# Substitutions in an antibody against a PadR-family regulator

The starting design is an antibody Fv set against a largely helical surface of a Thermoplasmatales protein, the transcription regulator PadR N-terminal domain-containing protein. Every structure and binding outcome described here comes from computational prediction, not measurement.

Target sequence: MRNELILKGTINLLILTQISKKPMYGYAIEKEINSMINTPLPTGTIYTLLHNLENRNFIKFTVKKNNNGRISKIYEITPDGKKFLKFHLEPLNTVSMIIKYLISEIPKIT

Starting design: VH: QVQLQQPGAELVKPGASVKMSCKASGYTFTGYGITWVKQRPGQGLEWIGDIYPGDGDTNYNEKFKSKATLTVDTSSSTAYMQLRSLTSEDSAVYYCAREYFLFLDLDILMDYWGQGTSVTVSS VL: DIVLTQSPVSLAVSLGQRATISCRASESESEIKGYQYYWYQQKPGQAPKLLIYRDKPFDSGIPARFSGSGSRTDFTLTIHPVEADDVATYYCQQRRFTRSTFGGGTKLEIK

Computed backbone of the complex, before any changes:
């Protein structure tokens, strides 16, 4: 549960980085993120994260009706989402150094 | 310890400009935002805007876009606010505050404040 | 722009009693999306001090007698029991990453 909570936080940042490049459908976001992390997430996890990001105004969507009548959401990042990303740059640098250190030291102990 | 040091007072003439400083210490300056707040004597708080020292990006309250310019000097860990075309309505205390958040937290907290710079506009 | 209305403008409360300060946003739910609310204390001659973000104290140094509750559009600060050290002006704030606004303030005095 704790590892899943931390992973969800970092996946939020991955989602925002992908959408910042261009607007994306939810299924395309899910496909890209699952490819990046090499670990299958529980079904619906990405859509739950998209809902939470939208409620926080980090992303917004437009609705598009497809030729078959189905409704799809196209997501894009907002200015709030971009600022949220910027605020993480320095903490990510710090955490990256700590993680690198832990990865090198844990095998020495176990 | 986190500190934001501001000059105590500035006396200026109408129509002039003033540039006030907010010197940060005790943390990585480029990693946190700086918010500026106005308070006229006996009145409430007004948000002026903020700046992210890491890239100089700014957000302004529309009311202050033509009045205030926010900048930073990362080599001295100092944020600046310049007020132009000063009138008596600009006489106020101006605070700077740090914008803090925990890693992956969705909220911004204005956790440390400077003591404020008292600007007096008089002839 | 979000407009925050605080009520009352001032109040006097006896020591040991409850003080309740309200803050209301005038904007619709769609316009307030992404905002979160905060409460600040400002004593005379001092900078504001963060007390509450949403319904949580800022840190362990904030006395338990301060609490926040409500929604983005209608939220309150409660002080119970009121102590002499609580004499101050209290401000609400709504903030999102790119915008912020403050309420007009509420002066608390001891009756």
């Amino acid at each position: 549960m704790r590892n899943e909570l931390i992973l969800k936080g970092t996946i939020n940042l991955l989602i925002l980085t992908q959408i910042s490049k261009k607007p994306m459908y939810g299924y395309a976001i899910e496909k890209e993120i699952n490819s990046m992390i090499n670990t299958p997430l529980p079904t619906g996890t990405i859509y739950t994260l998209l809902h939470n990001l939208e409620n926080r105004n980090f992303i917004k969507f437009t609705v598009k009706k497809n030729n078959n009548g189905r409704i799809s959401k196209i997501y894009e990042i907002t200015p709030d989402g971009k600022k949220f990303l910027k605020f993480h740059l320095e903490p990510l640098n710090t955490v990256s150094m700590i993680i690198k250190y832990l990865i090198s030291e844990i095998p020495k102990i176990t | 310890q986190v500190q934001l040091q501001q000059p105590g007072a500035e006396l200026v003439k109408p129509g002039a400009s003033v540039k006030m400083s907010c010197k940060a210490s005790g943390y990585t300056f480029t990693g946190y935002g700086i918010t500026w707040v106005k308070q006229r004597p006996g009145q409430g708080l007004e948000w002026i805007g903020d700046i992210y020292p890491g890239d100089g990006d700014t957000n302004y309250n529309e009311k202050f876009k033509s009045k205030a310019t926010l900048t930073v000097d990362t080599s001295s860990s100092t944020a600046y606010m310049q007020l132009r075309s000063l009138t008596s309505e600009d006489s106020a205390v101006y605070y700077c505050a740090r914008e803090y958040f925990l890693f992956l937290d969705l909220d911004i907290l204005m956790d440390y404040w400077g003591q404020g710079t008292s600007v007096t506009v008089s002839s | 722009d979000i407009v925050l209305t605080q009520s009352p403008v001032s109040l006097a409360v006896s020591l040991g009693q409850r003080a309740t300060i309200s803050c209301r946003a005038s904007e619709s739910e769609s316009e307030i999306k992404g905002y979160q609310y905060y409460w600040y204390q400002q004593k005379p001659g001092q900078a504001p001090k963060l007390l509450i973000y949403r319904d949580k104290p800022f840190d362990s140094g904030i006395p338990a007698r301060f609490s926040g509750s409500g929604s983005r559009t209608d939220f309150t600060l409660t002080i119970h029991p009121v102590e002499a050290d609580d004499v101050a002006t209290y401000y609400c704030q709504q903030r999102r990453f790119t915008r912020s606004t403050f309420g007009g303030g509420t002066k608390l005095e001891i009756k």

Numbering runs sequentially along each chain, with no antibody scheme. Binder residues are labelled heavy or light; residues without a chain label belong to the target.

CDR-H3 supplies much of the nonpolar contact: heavy F101 lies against target F87, H88 and P91, heavy F103 reaches L92 and V95, and heavy L106 meets R56, F58 and F84. From CDR-L3, light F97 joins the same cluster of target phenylalanines. Salt bridges surround this core, linking heavy D50 and heavy E99 to K83, heavy D55 and heavy D57 to K86, and light R96 to D80.

Each round alters the best design so far, called the parent, and is judged against it.

## Round 1: heavy D57E and heavy L106Y

Heavy D57E with heavy L106Y is predicted to be advantageous. The longer acid in CDR-H2 keeps the salt bridge to target K86. The tyrosine rests against R56, F58 and F84 as the leucine did, although the backbone hydrogen bond to R56 goes, as do light-chain contacts with that arginine. A ring may suit these flat neighbors better, but neither substitution is tested alone. Both pass into the new parent.

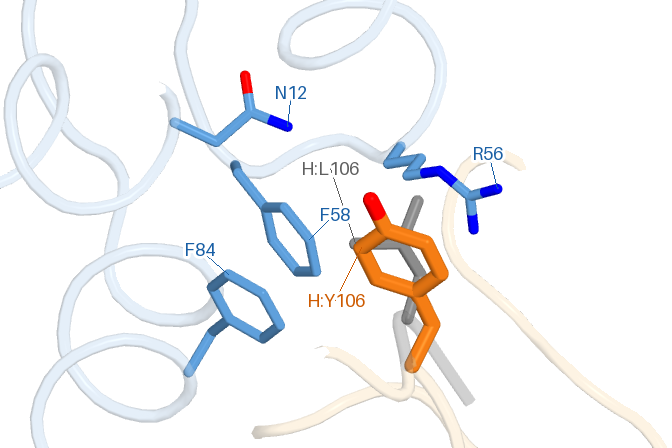
Heavy L106Y beside target N12, R56, F58 and F84, with the old side chain gray, the new one orange and the target residues blue. In every panel, a dashed line is a polar contact in that particular model; a bond that most other predictions lack is treated as absent in the text.

## Round 2: heavy Y32N and heavy F101L

With heavy Y32N and heavy F101L, the modelled interface improves. In CDR-H1, the asparagine gives up the tyrosine's contact with target E90 and only grazes F87. In CDR-H3, the leucine stays against F84 and F87 but leaves H88. Elsewhere, heavy Y106 gains a hydrogen bond to N12 and heavy D55 settles against K86, while light F97 parts from F87. The smaller side chains may let neighboring residues seat better. Both are carried forward.

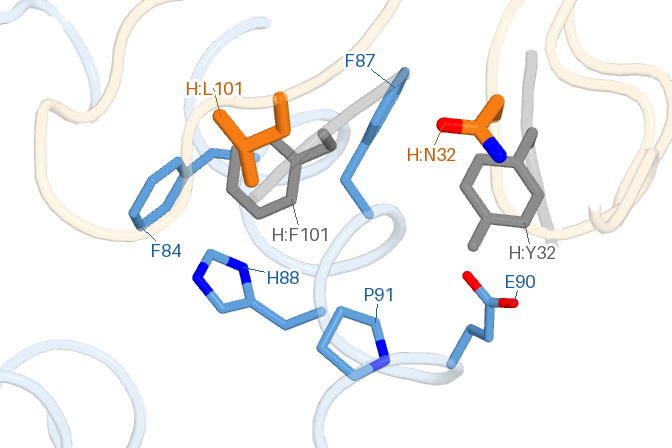
Heavy F101L and heavy Y32N with target F84, F87, H88, E90 and P91.

## Round 3: heavy G31A and heavy D55A

The variant carrying heavy G31A and heavy D55A is far less likely to bind, by the model. The methyl group added in CDR-H1 reaches target E90, which the glycine hardly met. Heavy A55, however, loses the aspartate's salt bridge and close contact with K86. Losing that charge pair is a plausible cause, though a cost of replacing glycine cannot be excluded. The parent stays.

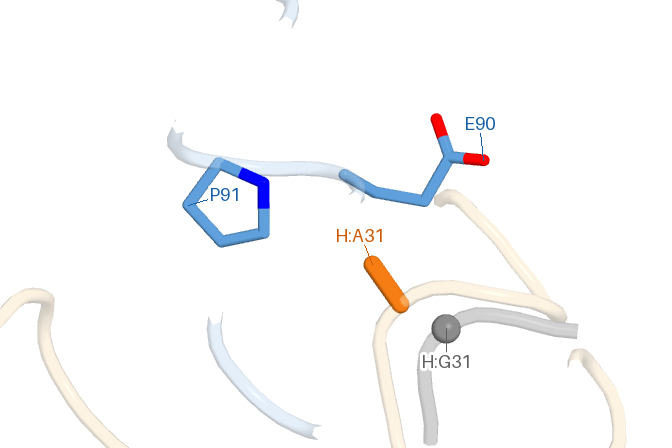
Heavy G31A near target E90 and P91.

## Round 4: heavy E57D and light F97L

Heavy E57D with light F97L is predicted to be tolerated, leaving the design about level with the parent. Either acid bridges to target K86. The leucine preserves the phenylalanine's contacts with F58, D80, K83 and F84, including the backbone hydrogen bond to K83. This suggests that the site needs nonpolar bulk more than a ring. Neither substitution is kept.

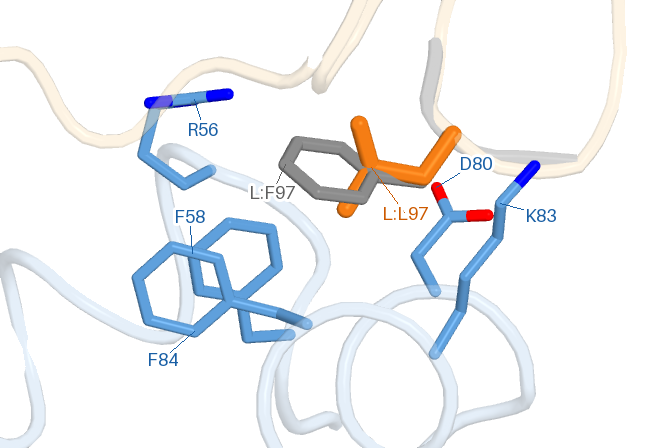
Light F97L among target R56, F58, D80, K83 and F84.

## Round 5: light G34L

With light G34L, the modelled interface deteriorates. The CDR-L1 glycine only skims target N55, R56 and N57, whereas the leucine lies against N55 and R56 and makes a backbone-to-backbone hydrogen bond with N55. Across the interface, heavy D55 loses its close fit against K86. The local gains do not explain the result; perhaps the loop benefits from glycine's flexibility. The glycine is retained.

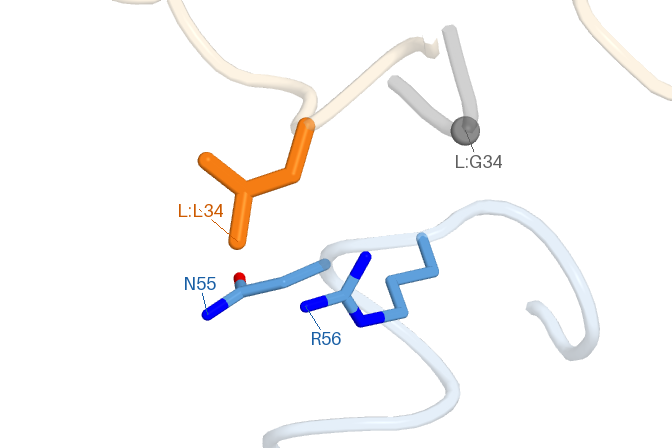
Light G34L by target N55 and R56, with the old binder laid onto the new pose.

## Round 6: heavy D55S and heavy I108V

The pairing of heavy D55S and heavy I108V is predicted to be damaging. Uncharged serine cannot keep the salt bridge to target K86, and valine, a carbon shorter than isoleucine, no longer reaches F87 from CDR-H3. New contacts, including a salt bridge from heavy D107 to R56, apparently do not compensate. As in round 3, the loss of heavy D55 is suspect but not isolated. The parent is unchanged.

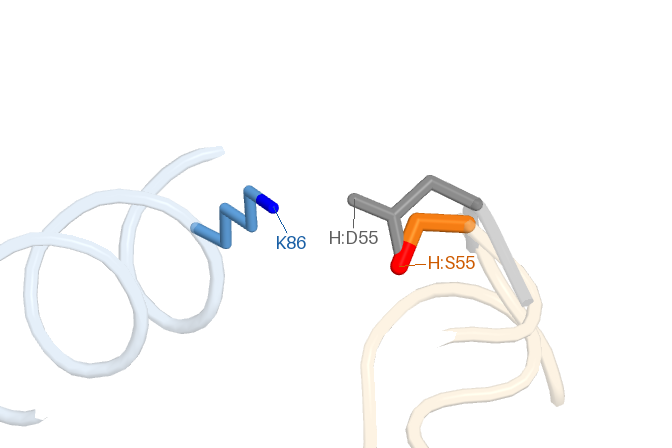
Heavy D55S next to target K86.

## Round 7: heavy Y52F

Heavy Y52F makes the design more likely to bind, by the model. This CDR-H2 ring remains against target K86 and F87, while removing the hydroxyl ends a hydrogen bond to the K86 backbone. Light F97 also regains contact with F87. Burying a hydroxyl means stripping away its water, and this hydrogen bond may not have repaid that cost. The variant becomes the parent.

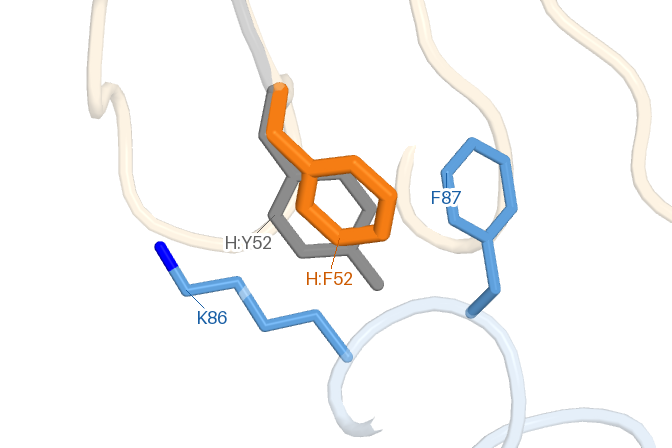
Heavy Y52F alongside target K86 and F87.

## Round 8: heavy Y106F

Heavy Y106F is predicted to be tolerated, with no clear gain or loss. The ring still lies against target R56, F58 and F84, but the hydrogen bond to N12 disappears, and light K33 eases away from E54. The ring therefore seems to matter more than its hydroxyl. The parent keeps its tyrosine.

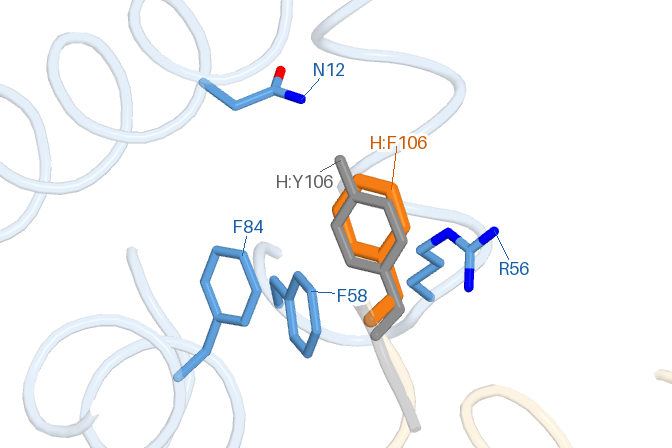
Heavy Y106F with target N12, R56, F58 and F84.

## Round 9: heavy N32L and heavy E99V

With heavy N32L and heavy E99V, the modelled interface deteriorates sharply. The leucine, like the asparagine before it, only brushes target F87. The valine removes the CDR-H3 salt bridge to K83, and heavy D50 loses its own bridge to that lysine. Heavy E57 picks up K83 and K86, but heavy F52 slips off K86 and heavy I108 off F87. Disrupted charge pairing around K83 is the likelier explanation, though the substitutions are not separated. Both are dropped.

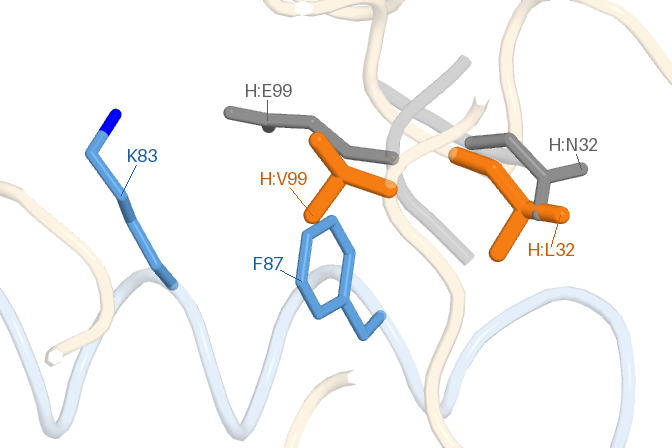
Heavy E99V and heavy N32L near target K83 and F87.

## Round 10: heavy G33R

Heavy G33R is predicted to be severely damaging. In the parent, this CDR-H1 glycine sits just within reach of target F87. The variant cannot be placed reliably on the target, so its contacts are unknown. A long, positive side chain probably lacks room here and may be repelled by K83 and K86. The parent stands.

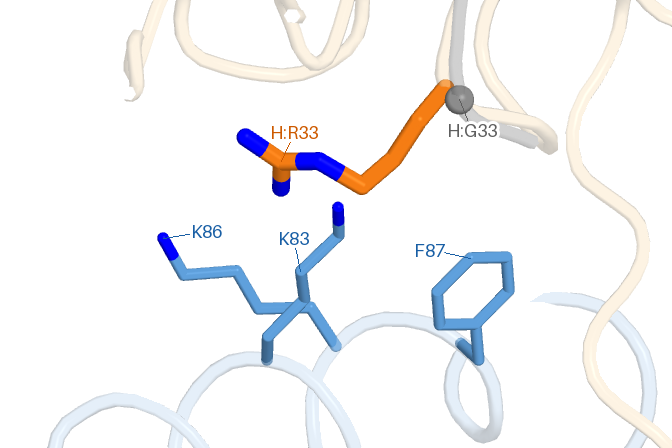
Heavy G33R with target K83, K86 and F87, the variant laid onto the earlier design's pose.

## Round 11: heavy D50T and light F97Y

Heavy D50T and light F97Y leave the design much less likely to bind, by the model. In CDR-H2, threonine reduces the salt bridge with target K83 to a hydrogen bond. The tyrosine keeps the phenylalanine's contacts, while heavy L104 loses L13. Weaker charge pairing would fit round 9, but a hydroxyl among F58, F84 and F87 could also be costly. Neither substitution is adopted.

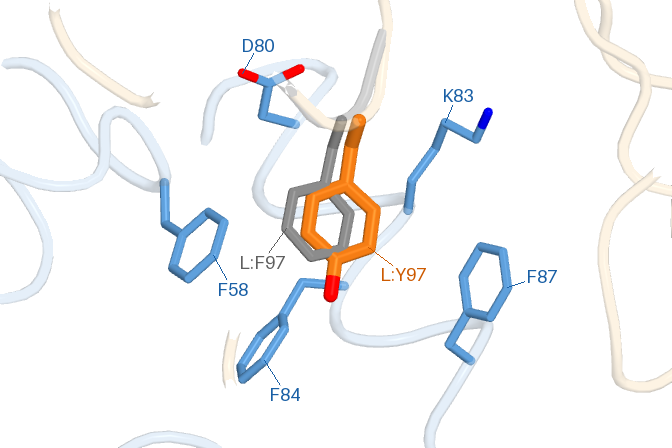
Light F97Y among target F58, D80, K83, F84 and F87.

## Round 12: heavy Y106L and light T98G

Combining heavy Y106L with light T98G is predicted to be highly damaging. No dependable arrangement of the complex emerges. In the parent, the tyrosine covers target R56, F58 and F84, while the CDR-L3 threonine touches P79, D80 and K83 and hydrogen bonds to D80 through backbone and side chain. Leucine was compatible with the starting pose, which casts some suspicion on the glycine, but either change may contribute. The parent is retained.

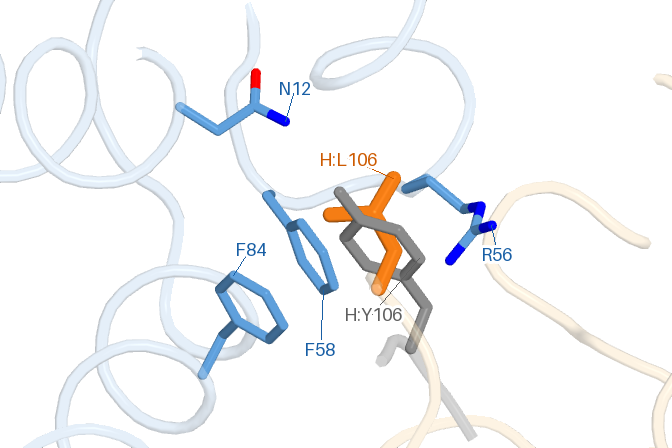
Heavy Y106L beside target N12, R56, F58 and F84.

## Round 13: heavy L101Y and light T98K

The design with heavy L101Y and light T98K is far less likely to bind, by the model. Again the pose is too uncertain to read. Tyrosine brings bulk and a polar tip to the leucine's place against target F84 and F87. Lysine might attract D80, but it replaces the threonine's short hydrogen-bonding side chain and puts positive charge near K83. Either could be responsible, and both are discarded.

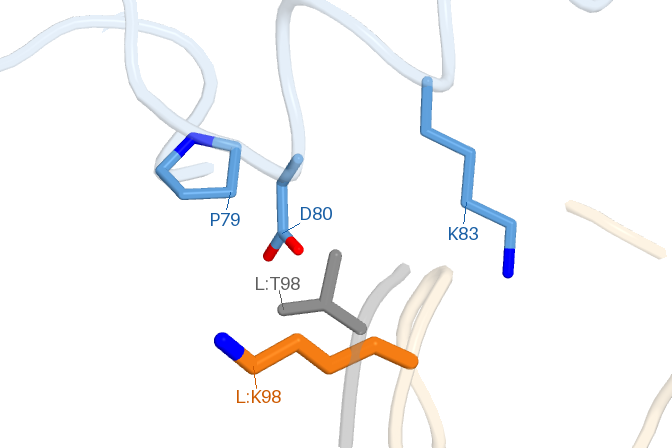
Light T98K by target P79, D80 and K83.

## Round 14: heavy L101R

With heavy L101R, the modelled interface deteriorates greatly. The arginine keeps the leucine's contacts with target F84 and F87 and adds contact and a hydrogen bond with H88, so the contacts alone do not explain the decline. The likely cost is burying a charge against a nonpolar patch, which the uncharged leucine and phenylalanine both avoid. The leucine stays.

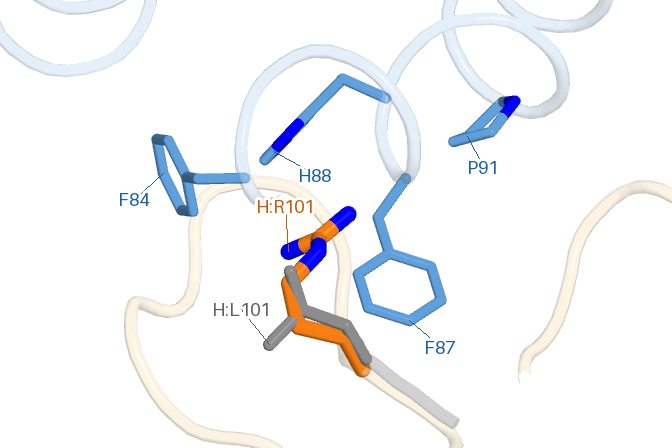
Heavy L101R with target F84, F87, H88 and P91.

## Round 15: heavy L104E and light R96S

Heavy L104E with light R96S is predicted to be tolerated, roughly matching the parent. The glutamate abandons the leucine's contacts with target G9 and L13 and its backbone hydrogen bond to H88. The serine loses the salt bridge to D80, and heavy F103 leaves L92 and V95. Meanwhile, R56 gains backbone hydrogen bonds from heavy D105 and heavy Y106 and a salt bridge from heavy D107. CDR-H3 may be compensating by shifting toward R56. The parent remains as it was.

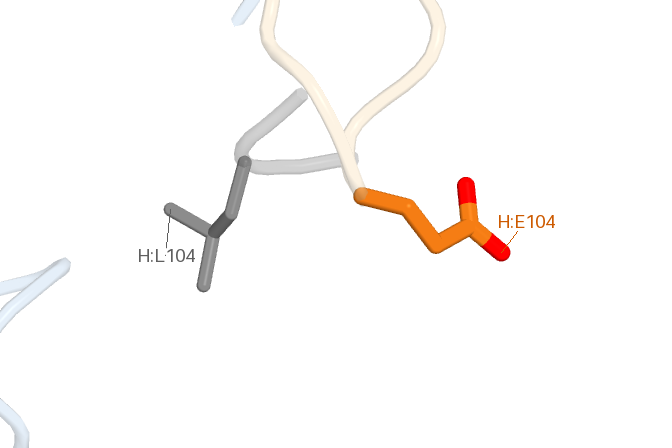
Heavy L104E, with the old binder laid onto the new pose and no target residue close enough to draw.

## Round 16: heavy F103N and light G34D

Heavy F103N and light G34D make the design less likely to bind, by the model. The small, polar asparagine loses the ring's hold on target H88, P91, L92 and V95, and neighboring heavy L104 also disengages. The aspartate, where glycine made little contact, forms a salt bridge with R56 and a backbone hydrogen bond with N55. Lost nonpolar contact may outweigh these gains, although round 5 shows that replacing this glycine can itself be costly. Neither is carried forward.

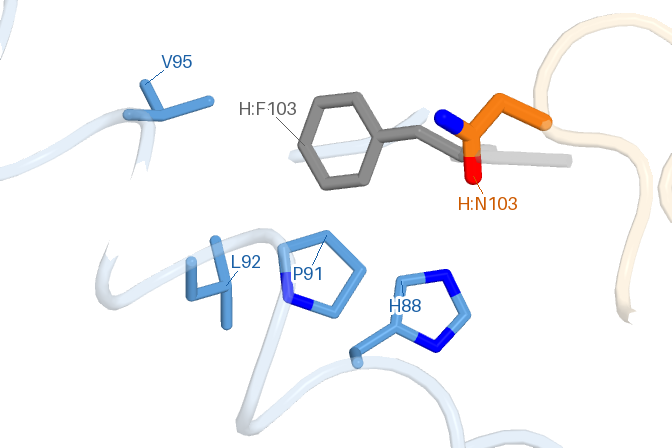
Heavy F103N near target H88, P91, L92 and V95.

## Round 17: heavy E57K and heavy Y106G

Heavy E57K together with heavy Y106G is predicted to be damaging. In this parent the glutamate only grazes target K86, as does the lysine, though it brings a like charge. The glycine makes a backbone hydrogen bond to R56 but gives up the ring's contacts with R56, F58 and F84 and the hydrogen bond to N12. Uncovering that patch plausibly contributes, as may the charge reversal. The parent is kept.

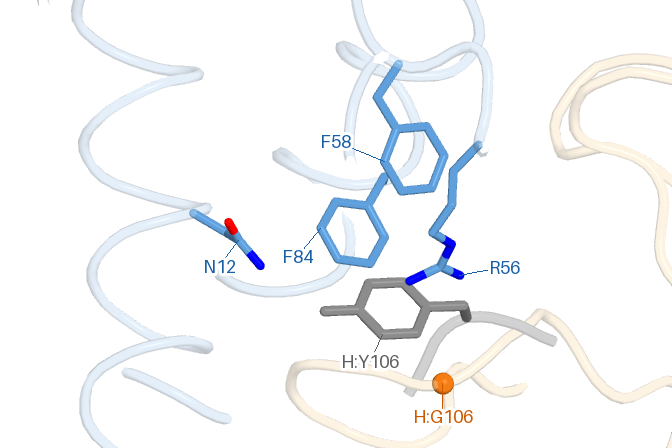
Heavy Y106G with target N12, R56, F58 and F84.

## The final design

The best design is the parent established in round 7. Its heavy chain carries Y32N, Y52F, D57E, F101L and L106Y, and its light chain is unchanged. By the model, it is far more likely to bind than the starting design, and its interface is predicted with confidence.

Final design: VH: QVQLQQPGAELVKPGASVKMSCKASGYTFTGNGITWVKQRPGQGLEWIGDIFPGDGETNYNEKFKSKATLTVDTSSSTAYMQLRSLTSEDSAVYYCAREYLLFLDYDILMDYWGQGTSVTVSS VL: DIVLTQSPVSLAVSLGQRATISCRASESESEIKGYQYYWYQQKPGQAPKLLIYRDKPFDSGIPARFSGSGSRTDFTLTIHPVEADDVATYYCQQRRFTRSTFGGGTKLEIK

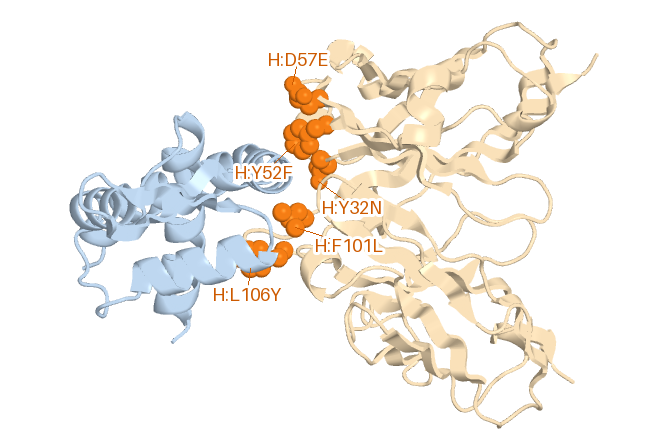
The whole final complex, with the target pale blue, the binder pale orange and the side chains that differ from the start as orange spheres.

## What this target wants from a binder

The predictions favor uncharged, largely nonpolar side chains over target F58, F84 and F87: leucine at heavy 101, phenylalanine at heavy 52, tyrosine or phenylalanine at heavy 106, and phenylalanine or possibly leucine at light 97. Heavy F103 extends this surface toward P91 and V95.

Around that core, they favor acids at heavy 50 and heavy 99 for K83, an acid at heavy 55 for K86, and threonine at light 98 for D80. These preferences, like that for heavy F103, are inferred from paired substitutions. Heavy L104 and light R96 appear more replaceable, at least together.

The clearest things to avoid are arginine at heavy 33 or heavy 101 and leucine at light 34. Added contacts do not reliably improve the modelled interface, which fares best when the nonpolar patch is covered, the lysines have acidic partners, and heavy 33 and light 34 remain glycine.